# Antibody substitutions against a Colwelliaceae cupin protein

Our target is a cupin domain-containing protein from Colwelliaceae: MSAIRLAPGASIADHIRYEEEVVFVHQGTLIMTVDGQQVELTKGDNFSTPINAVRSFSNHGEQDAMAYITRRTNSPKKPSFI

We start from this antibody Fv, with its heavy chain (HC) and light chain (LC) each numbered sequentially: VH: EVQLVESGGGLVQPGGSLRLSCAASEFTVGLYRMSWVRQAPGKGLEWVSVIRINGNTIYADSVKGRFTISRDNSKNTLYLQMNSLRAEDTGVYYCARELNTSFRYWGQGTLVTVSS VL: DIQMTQSPSSLSASVGDRVTITCQASQDIEDFLNWYQQKPGKAPKLLIFDTDKPRTGVPSRFSASGSGTDFTFTISSLQPEDIATYYCHQGWITPGTFGQGTRLEIK

Structure prediction before any mutation:
């Protein structure tokens, strides 16, 4: 399990993962873009992304956005940034 | 071998404009994330802007609204249009080719001096 | 922005010495940490990417390790040509950020 923390205005750029991921937001508002589709996640929300989808994360809010990420594997591959 | 050659630096007054170019060889600029990174005299490195493979652009807060990164794939060249220049923009500007968040290739840099 | 703090800011060492530079991130950057060497008057040069992966052609005396927030760069036996400023850099969170640099000199 990994964690991300995005300050206001921060982002993780478009990248591809080679495993299914589930994102669980526990603070703030996290914007995900998945294959061009934008999804807004807030506290208590979760979202599953398929393998090979292009995804990015951003925080347009005024507080930190914090989420846990789980991947369907014991050995995740390095992502490929676009 | 991969080469990146910056040009277009010079002395300019505050409020002025300058256009930097980065000519690339041995690869196609549109197939990589391309960035500008600058370094003020005697200071550290500061990322300025990136253009992604899909053409999307991102800017450091310090230059947002004043600088524009672009590329011309037919000329295999990356550009940085710098408007409303300030003294704190003074420095050496490098273009760099990125792979998975690391800057694998760098040009030699071009000096921009913003002074009255 | 992610703050990257290098230690020390400068150091002097003798040829043959083991040199260690540390880099601390203000939050977890996983393993997206890179090390660059910049010789005086030259552009930076990537030595190590993804925390501990040496770029092809980098001498074996250069190594690095770490994870999360704490990262280390080591020169096992300092050579005269290693005079440079060394930078760490995180690429996980945009905007990507560099450490302030470590200036390395020969005694």
């Amino acid at each position: 399990m990994s964690a991300i923390r995005l300050a206001p205005g921060a982002s993780i750029a478009d990248h591809i993962r080679y495993e299914e991921e589930v994102v669980f937001v526990h603070q703030g508002t996290l914007i995900m873009t998945v294959d061009g589709q934008q999804v807004e996640l807030t506290k208590g929300d979760n979202f599953s992304t398929p393998i090979n989808a292009v995804r990015s994360f951003s925080n347009h809010g005024e507080q930190d956005a914090m989420a846990y990420i789980t991947r369907r594997t014991n050995s995740p591959k390095k992502p490929s940034f676009i | 071998e991969v080469q990146l050659v910056e040009s277009g630096g010079g002395l300019v007054q505050p409020g002025g404009s300058l256009r930097l170019s980065c000519a690339a060889s041995e690869f196609t600029v549109g197939l990589y994330r391309m960035s500008w990174v600058r370094q003020a005299p005697g200071k550290g490195l500061e990322w300025v802007s990136v253009i992604r493979i899909n053409g999307n652009t991102i800017y450091a807060d310090s230059v947002k609204g004043r600088f524009t990164i672009s590329r011309d794939n037919s000329k295999n060249t990356l550009y940085l249009q710098m408007n409303s220049l300030r003294a704190e923009d003074t420095g050496v500007y490098y273009c760099a080719r990125e792979l998975n968040t690391s800057f694998r290739y760098w040009g030699q840099g071009t000096l921009v001096t913003v002074s009255s | 922005d992610i703050q990257m703090t290098q230690s020390p800011s400068s150091l002097s060492a003798s040829v043959g010495d083991r040199v260690t530079i540390t880099c601390q991130a203000s939050q977890d950057i996983e393993d997206f940490l890179n090390w660059y060497q910049q010789k005086p008057g030259k552009a930076p040069k990537l030595l190590i990417f993804d925390t501990d992966k040496p770029r092809t052609g980098v001498p074996s005396r250069f190594s690095a390790s770490g994870s999360g927030t704490d990262f280390t760069f080591t020169i096992s036996s300092l050579q005269p040509e290693d005079i440079a400023t060394y930078y760490c850099h995180q690429g996980w969170i945009t905007p990507g950020t560099f450490g302030q640099g470590t200036r390395l000199e020969i005694k």

Every structure here is predicted, and every effect comes from comparing modelled interfaces rather than from measurement.

## LC Asp31Arg/Ile93Leu

Our first candidate, LC Asp31Arg/Ile93Leu, is predicted to diminish binding relative to the starting design, our initial reference. In that design, LC Asp31 in CDR-L1 forms a salt bridge with target Lys78, and LC Ile93 in CDR-L3 rests against target Leu6 and Ile12. Arginine could repel the lysine, and leucine branches differently from isoleucine. The candidate cannot be placed reliably on the target, though, and we cannot separate the two effects.

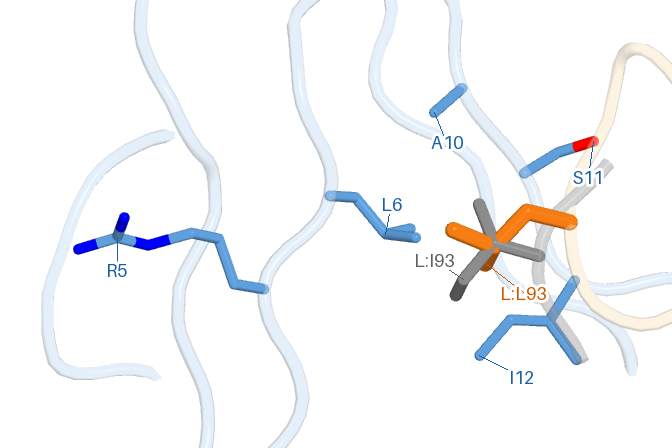
LC Ile93Leu near target Leu6 and Ile12, with the old side chain in gray, the new one in orange and target residues in blue. Throughout, dashed lines are the polar contacts of just the one model drawn; a bond that most other predictions lack is treated as absent in the text.

## HC Arg52Phe with LC Phe32Glu

With HC Arg52Phe and LC Phe32Glu, the modelled interface deteriorates. HC Arg52 in CDR-H2 only grazes target Ala13, Asp14 and Ile82, whereas LC Phe32 in CDR-L1 lies against target Lys78, Pro79 and Phe81. Trading that ring for a charge could cost nonpolar contact, but we have no dependable complex to inspect, and either substitution may contribute.

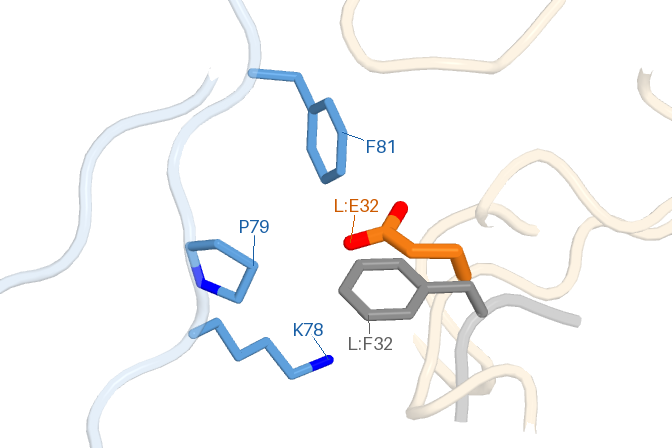
LC Phe32Glu beside target Lys78, Pro79 and Phe81.

## LC Gln27Asp

LC Gln27Asp gives a predicted loss. This CDR-L1 glutamine lies along target Arg5 and hydrogen-bonds to its backbone. You might expect an acid to suit an arginine, yet the candidate's placement becomes uncertain. Aspartate is shorter and lacks the amide hydrogen-bond donor, so it may be unable to make that backbone bond.

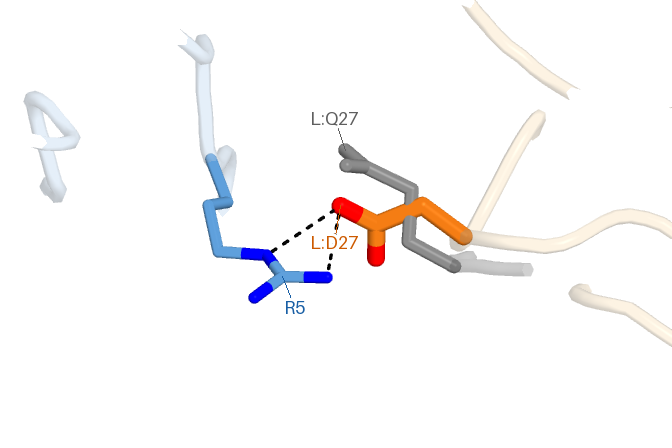
LC Gln27Asp next to target Arg5.

## HC Ile53Val with LC Trp92Ala

Combining HC Ile53Val with LC Trp92Ala is predicted to impair binding. HC Ile53 in CDR-H2 contacts target Ile82, while LC Trp92 in CDR-L3 spans target Ile12 and Phe81. Both substitutions shrink a hydrophobic side chain, which plausibly leaves gaps. No trustworthy arrangement emerges, and we cannot say how much each matters.

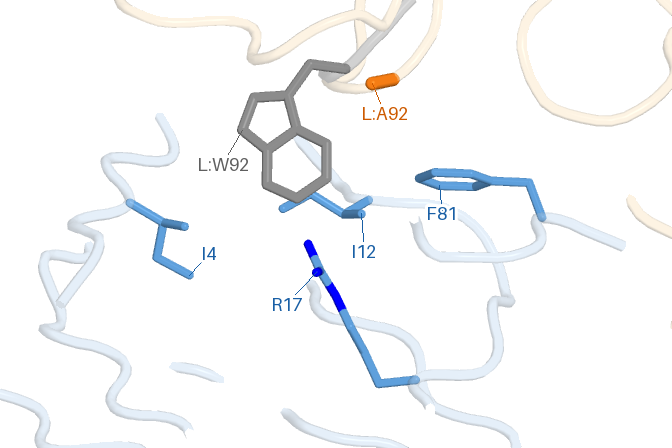
LC Trp92Ala among target Ile4, Ile12, Arg17 and Phe81.

## LC Asp31Tyr

For LC Asp31Tyr, the prediction is diminished binding. The aspartate both touches target Lys78 and pairs with its charge. A tyrosine ring could lie along a lysine, but it cannot form a salt bridge. That missing charge is a likely explanation, although the complex is too uncertain to show what tyrosine does.

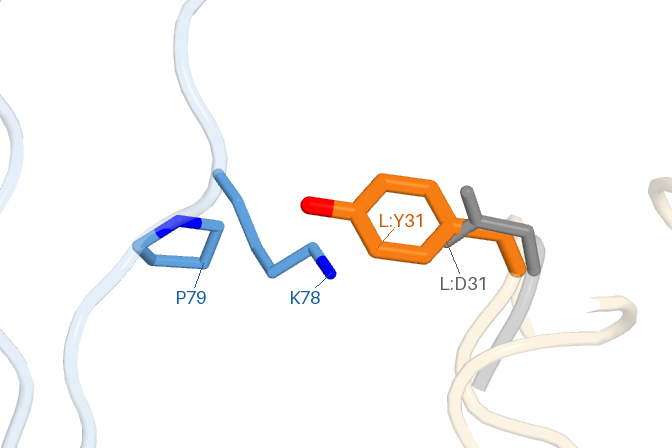
LC Asp31Tyr near target Lys78 and Pro79.

## LC Trp92Met

The modelled interface deteriorates with LC Trp92Met, and the antibody finds no convincing position. Methionine is still hydrophobic, but it is slender and flexible where tryptophan is broad and rigid. I infer that covering both target Ile12 and Phe81 takes a large flat surface, which alanine also lacks.

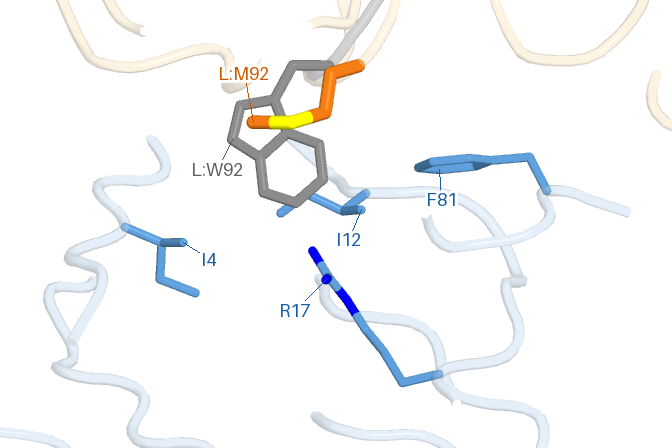
LC Trp92Met with target Ile4, Ile12, Arg17 and Phe81.

## LC Asp31Pro

LC Asp31Pro is predicted to impair binding. Proline removes the salt bridge partner of target Lys78 and restricts the loop's backbone, and the resulting complex is unreliable. Arginine, tyrosine and proline have little in common except that none is acidic, which suggests that the negative charge matters here.

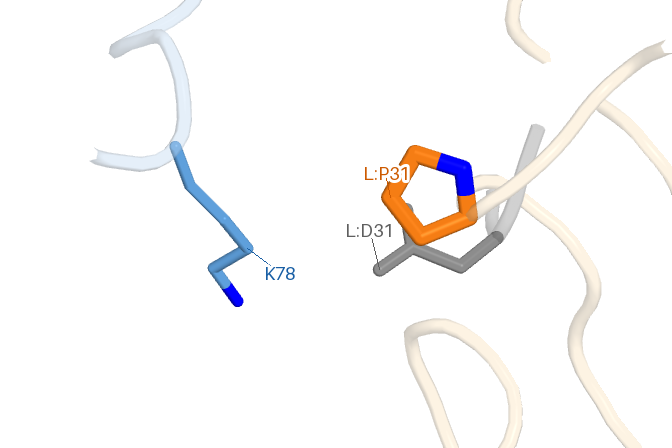
LC Asp31Pro beside target Lys78.

## HC Thr101Ile with LC Phe32Pro

Pairing HC Thr101Ile with LC Phe32Pro brings a predicted loss. In the reference, both HC Thr101 in CDR-H3 and LC Phe32 touch target Phe81. Isoleucine adds bulk on one side of that ring, while proline removes an aromatic partner on another. Either could upset the fit, and the model offers no credible placement. Our reference is still the starting design.

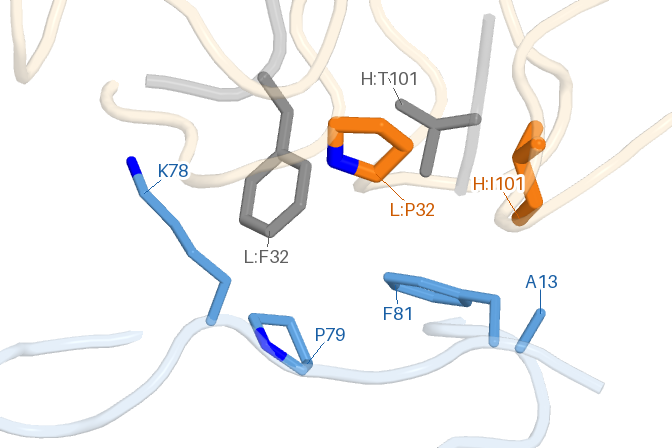
LC Phe32Pro and HC Thr101Ile with target Ala13, Lys78, Pro79 and Phe81.

## HC Ile58Tyr with LC Thr94Glu

HC Ile58Tyr together with LC Thr94Glu is predicted to boost binding. HC Ile58 in CDR-H2 has no consistent contact, but tyrosine reaches the backbone of target Gly9 with a hydrogen bond. In CDR-L3, LC Glu94 keeps threonine's backbone-to-backbone bond with target Ser11, adds another hydrogen bond to that serine and rests on target Ala13.

Longer side chains with polar tips seem to suit this strand of the target, though we cannot divide the credit. Both substitutions go into the new reference.

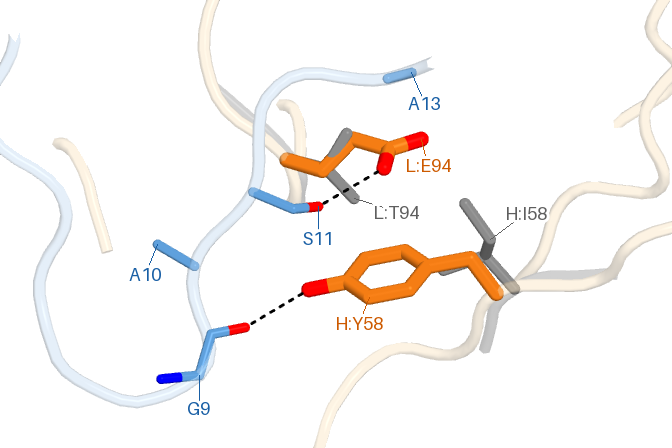
LC Thr94Glu and HC Ile58Tyr along target Gly9, Ala10, Ser11 and Ala13.

## LC Phe32Tyr

With LC Phe32Tyr, we get a predicted loss. Tyrosine keeps the contacts with target Lys78, Pro79 and Phe81, and LC Gln27 gains contact with target Arg5. However, LC Glu30 loses a salt bridge to target Arg17, and LC Asp50 in CDR-L2 no longer presses against target Lys78. The added hydroxyl may unsettle its neighbors even while the ring keeps its partners.

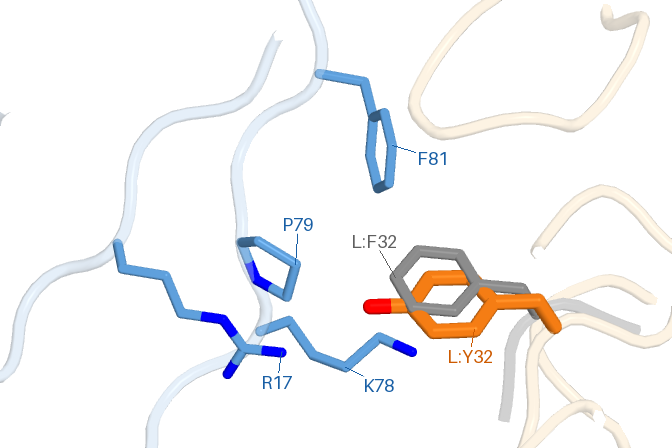
LC Phe32Tyr among target Arg17, Lys78, Pro79 and Phe81.

## HC Tyr58Arg with LC Phe32Thr

HC Tyr58Arg with LC Phe32Thr is predicted to diminish binding. The arginine hydrogen-bonds to target Ser11 in place of tyrosine's bond to Gly9, while the threonine makes no lasting contact. LC Asp31 and Asp50 both lose salt bridges to target Lys78, and HC Asn100 loses its bond to the backbone of target Pro79.

These losses cluster around the missing ring, suggesting that it supports its neighbors, but this pair does not isolate that effect.

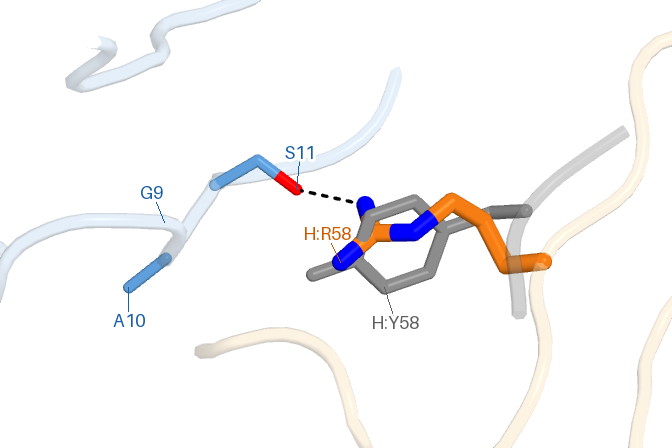
HC Tyr58Arg near target Gly9, Ala10 and Ser11.

## HC Asn54Arg

HC Asn54Arg produces a large predicted gain. This CDR-H2 asparagine only brushes target Asp14, whereas arginine lies against target Ile82. Its long side chain offers nonpolar surface, and its positive tip plausibly suits the nearby aspartate. Elsewhere, LC Gln27 gains contact with target Arg5, and HC Tyr58 gives up its bond to target Gly9. This candidate becomes the reference.

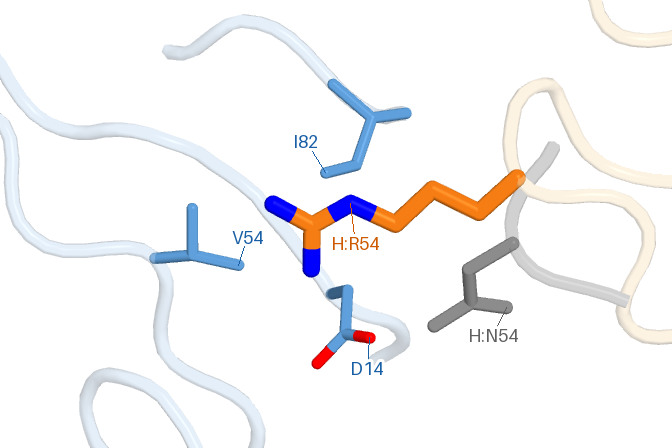
HC Asn54Arg with target Asp14, Val54 and Ile82.

## HC Leu31Asp

With HC Leu31Asp, the modelled interface improves. Neither leucine nor aspartate at this CDR-H1 position touches the target consistently, so the contacts do not explain the gain. An indirect effect on loop shape or overall charge is possible. We carry the substitution forward in the reference.

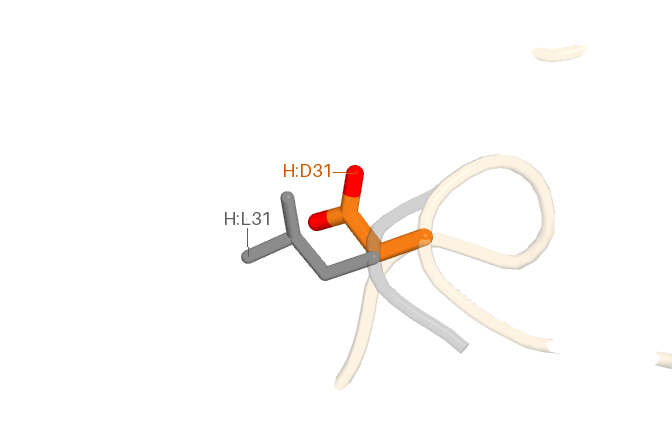
HC Leu31Asp, with no target residue close enough to be drawn.

## HC Arg52Tyr

HC Arg52Tyr is predicted to impair binding severely. Arginine makes only glancing contact with target Ala13 and Ile82. Tyrosine settles against Ala13, but LC Glu94 loses its extra hydrogen bond to target Ser11. Perhaps arginine helps position that glutamate, or an aromatic ring crowds this spot. A residue with little direct contact can still matter a great deal.

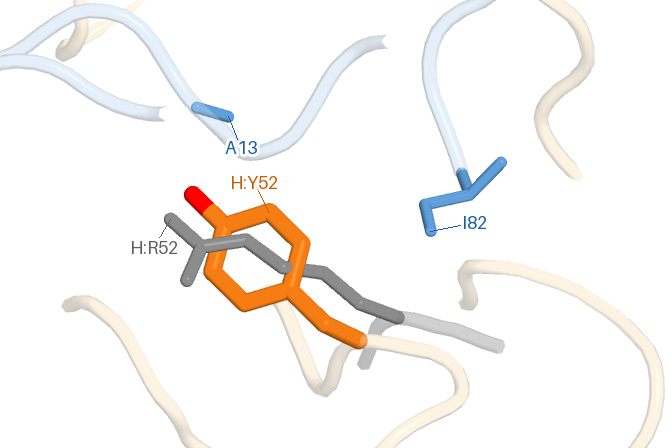
HC Arg52Tyr beside target Ala13 and Ile82.

## LC Phe32His

Under LC Phe32His, the modelled interface deteriorates sharply. Histidine still touches target Pro79 and Phe81, but it no longer lies against target Lys78, and neither does LC Asp31. Its smaller, more polar ring probably covers this patch poorly. Taken with tyrosine, this suggests that both size and nonpolar character count here.

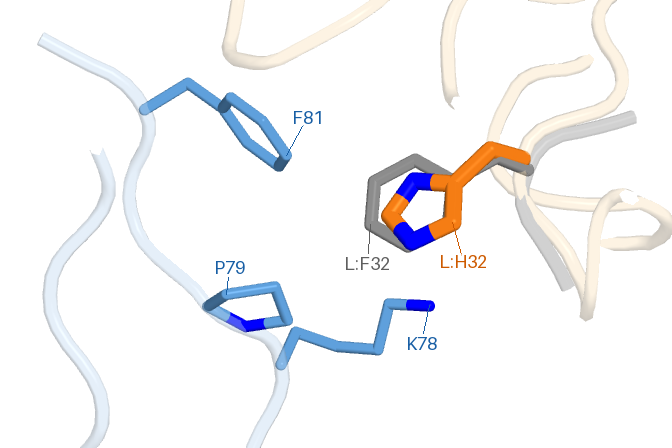
LC Phe32His facing target Lys78, Pro79 and Phe81.

## HC Arg52Tyr/Asn100Asp

HC Arg52Tyr/Asn100Asp yields a predicted loss. HC Asn100 in CDR-H3 hydrogen-bonds to the backbone of target Pro79 and Phe81, and aspartate keeps only the Phe81 bond. HC Tyr52 again meets target Ala13, while LC Glu94 trades its extra bond to target Ser11 for simple contact. HC Arg54 also comes away from target Ile82. The contacts do not tell us why this loss is milder than with Arg52Tyr alone.

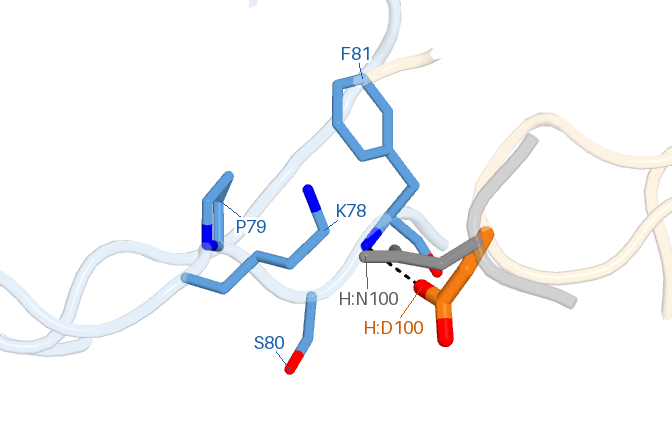
HC Asn100Asp alongside target Lys78, Pro79, Ser80 and Phe81.

## HC Thr28Ala/Asn100Asp

HC Thr28Ala/Asn100Asp is predicted to diminish binding. HC position 28 in CDR-H1 has no regular target contact before or after, while HC Asp100 again lacks the bond to target Pro79. That fits the chemistry, since asparagine can donate a hydrogen bond to a backbone carbonyl and a carboxylate cannot. It is the likelier cause, although we never see Asn100Asp alone.

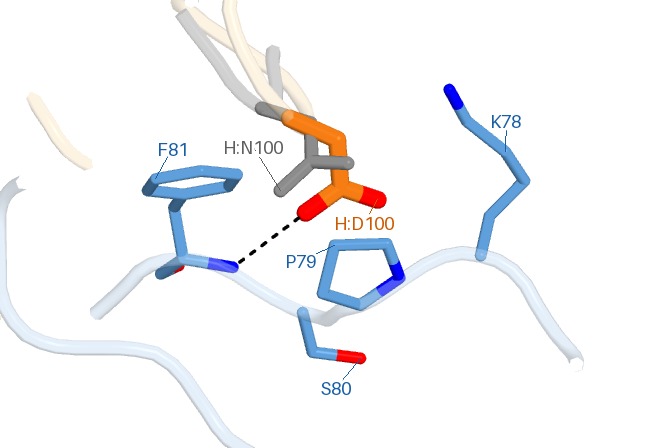
HC Asn100Asp near the target segment from Lys78 to Phe81.

## LC Ile93Thr

LC Ile93Thr leads to a large predicted loss. Threonine keeps contact with target Leu6 but loses target Ile12. LC Glu30 gains a salt bridge to target Arg17 and LC Trp92 reaches target Ile4, yet these do not compensate. The site seems to need a hydrophobic side chain that touches both Leu6 and Ile12, and the earlier leucine candidate hints that shape may matter too.

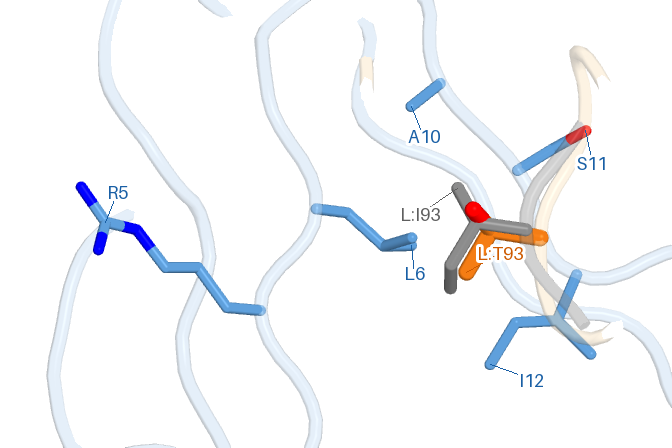
LC Ile93Thr near target Leu6, Ser11 and Ile12.

## The resulting design

Our best design carries HC Leu31Asp/Asn54Arg/Ile58Tyr and LC Thr94Glu: VH: EVQLVESGGGLVQPGGSLRLSCAASEFTVGDYRMSWVRQAPGKGLEWVSVIRIRGNTYYADSVKGRFTISRDNSKNTLYLQMNSLRAEDTGVYYCARELNTSFRYWGQGTLVTVSS VL: DIQMTQSPSSLSASVGDRVTITCQASQDIEDFLNWYQQKPGKAPKLLIFDTDKPRTGVPSRFSASGSGTDFTFTISSLQPEDIATYYCHQGWIEPGTFGQGTRLEIK

It shows a large predicted gain over the start, and its interface is modelled with confidence. In this complex, HC Arg54 forms a salt bridge with target Asp14 as well as touching Ile82, and HC Ile53 makes a backbone-to-backbone hydrogen bond with target Ile82.

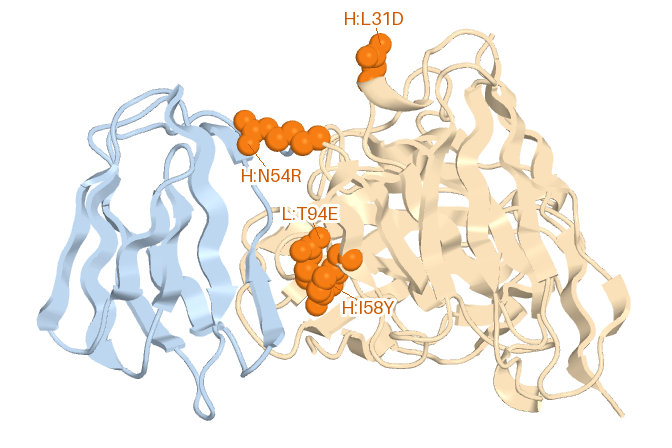
The final complex, with the target in pale blue, the antibody in pale orange and side chains that differ from the start as orange spheres.

## What this target wants

The predictions favor an antibody that holds two target segments together. On the loop from Lys78 to Ile82, they favor phenylalanine at LC 32, acids at LC 31 and 50 facing Lys78, and an amide at HC 100 for the backbone. HC Arg33, Ile53 and Thr101 complete the contacts with Phe81 and Ile82, and a long, positive side chain at HC 54 links Ile82 to Asp14.

On the target segment from Arg5 to Ala13, they favor glutamine at LC 27, isoleucine at LC 93, and tryptophan at LC 92, which bridges Ile12 and Phe81. LC Glu94 and HC Tyr58 are favored as a pair, though only the glutamate keeps its contacts. HC Asp31 is favored for reasons the contacts leave open.

The predictions argue against shrinking the hydrophobic side chains at LC 92 and 93, making LC 32 more polar, removing the charge at LC 31, putting an aromatic ring at HC 52, and replacing an amide that bonds to the target's backbone with an acid.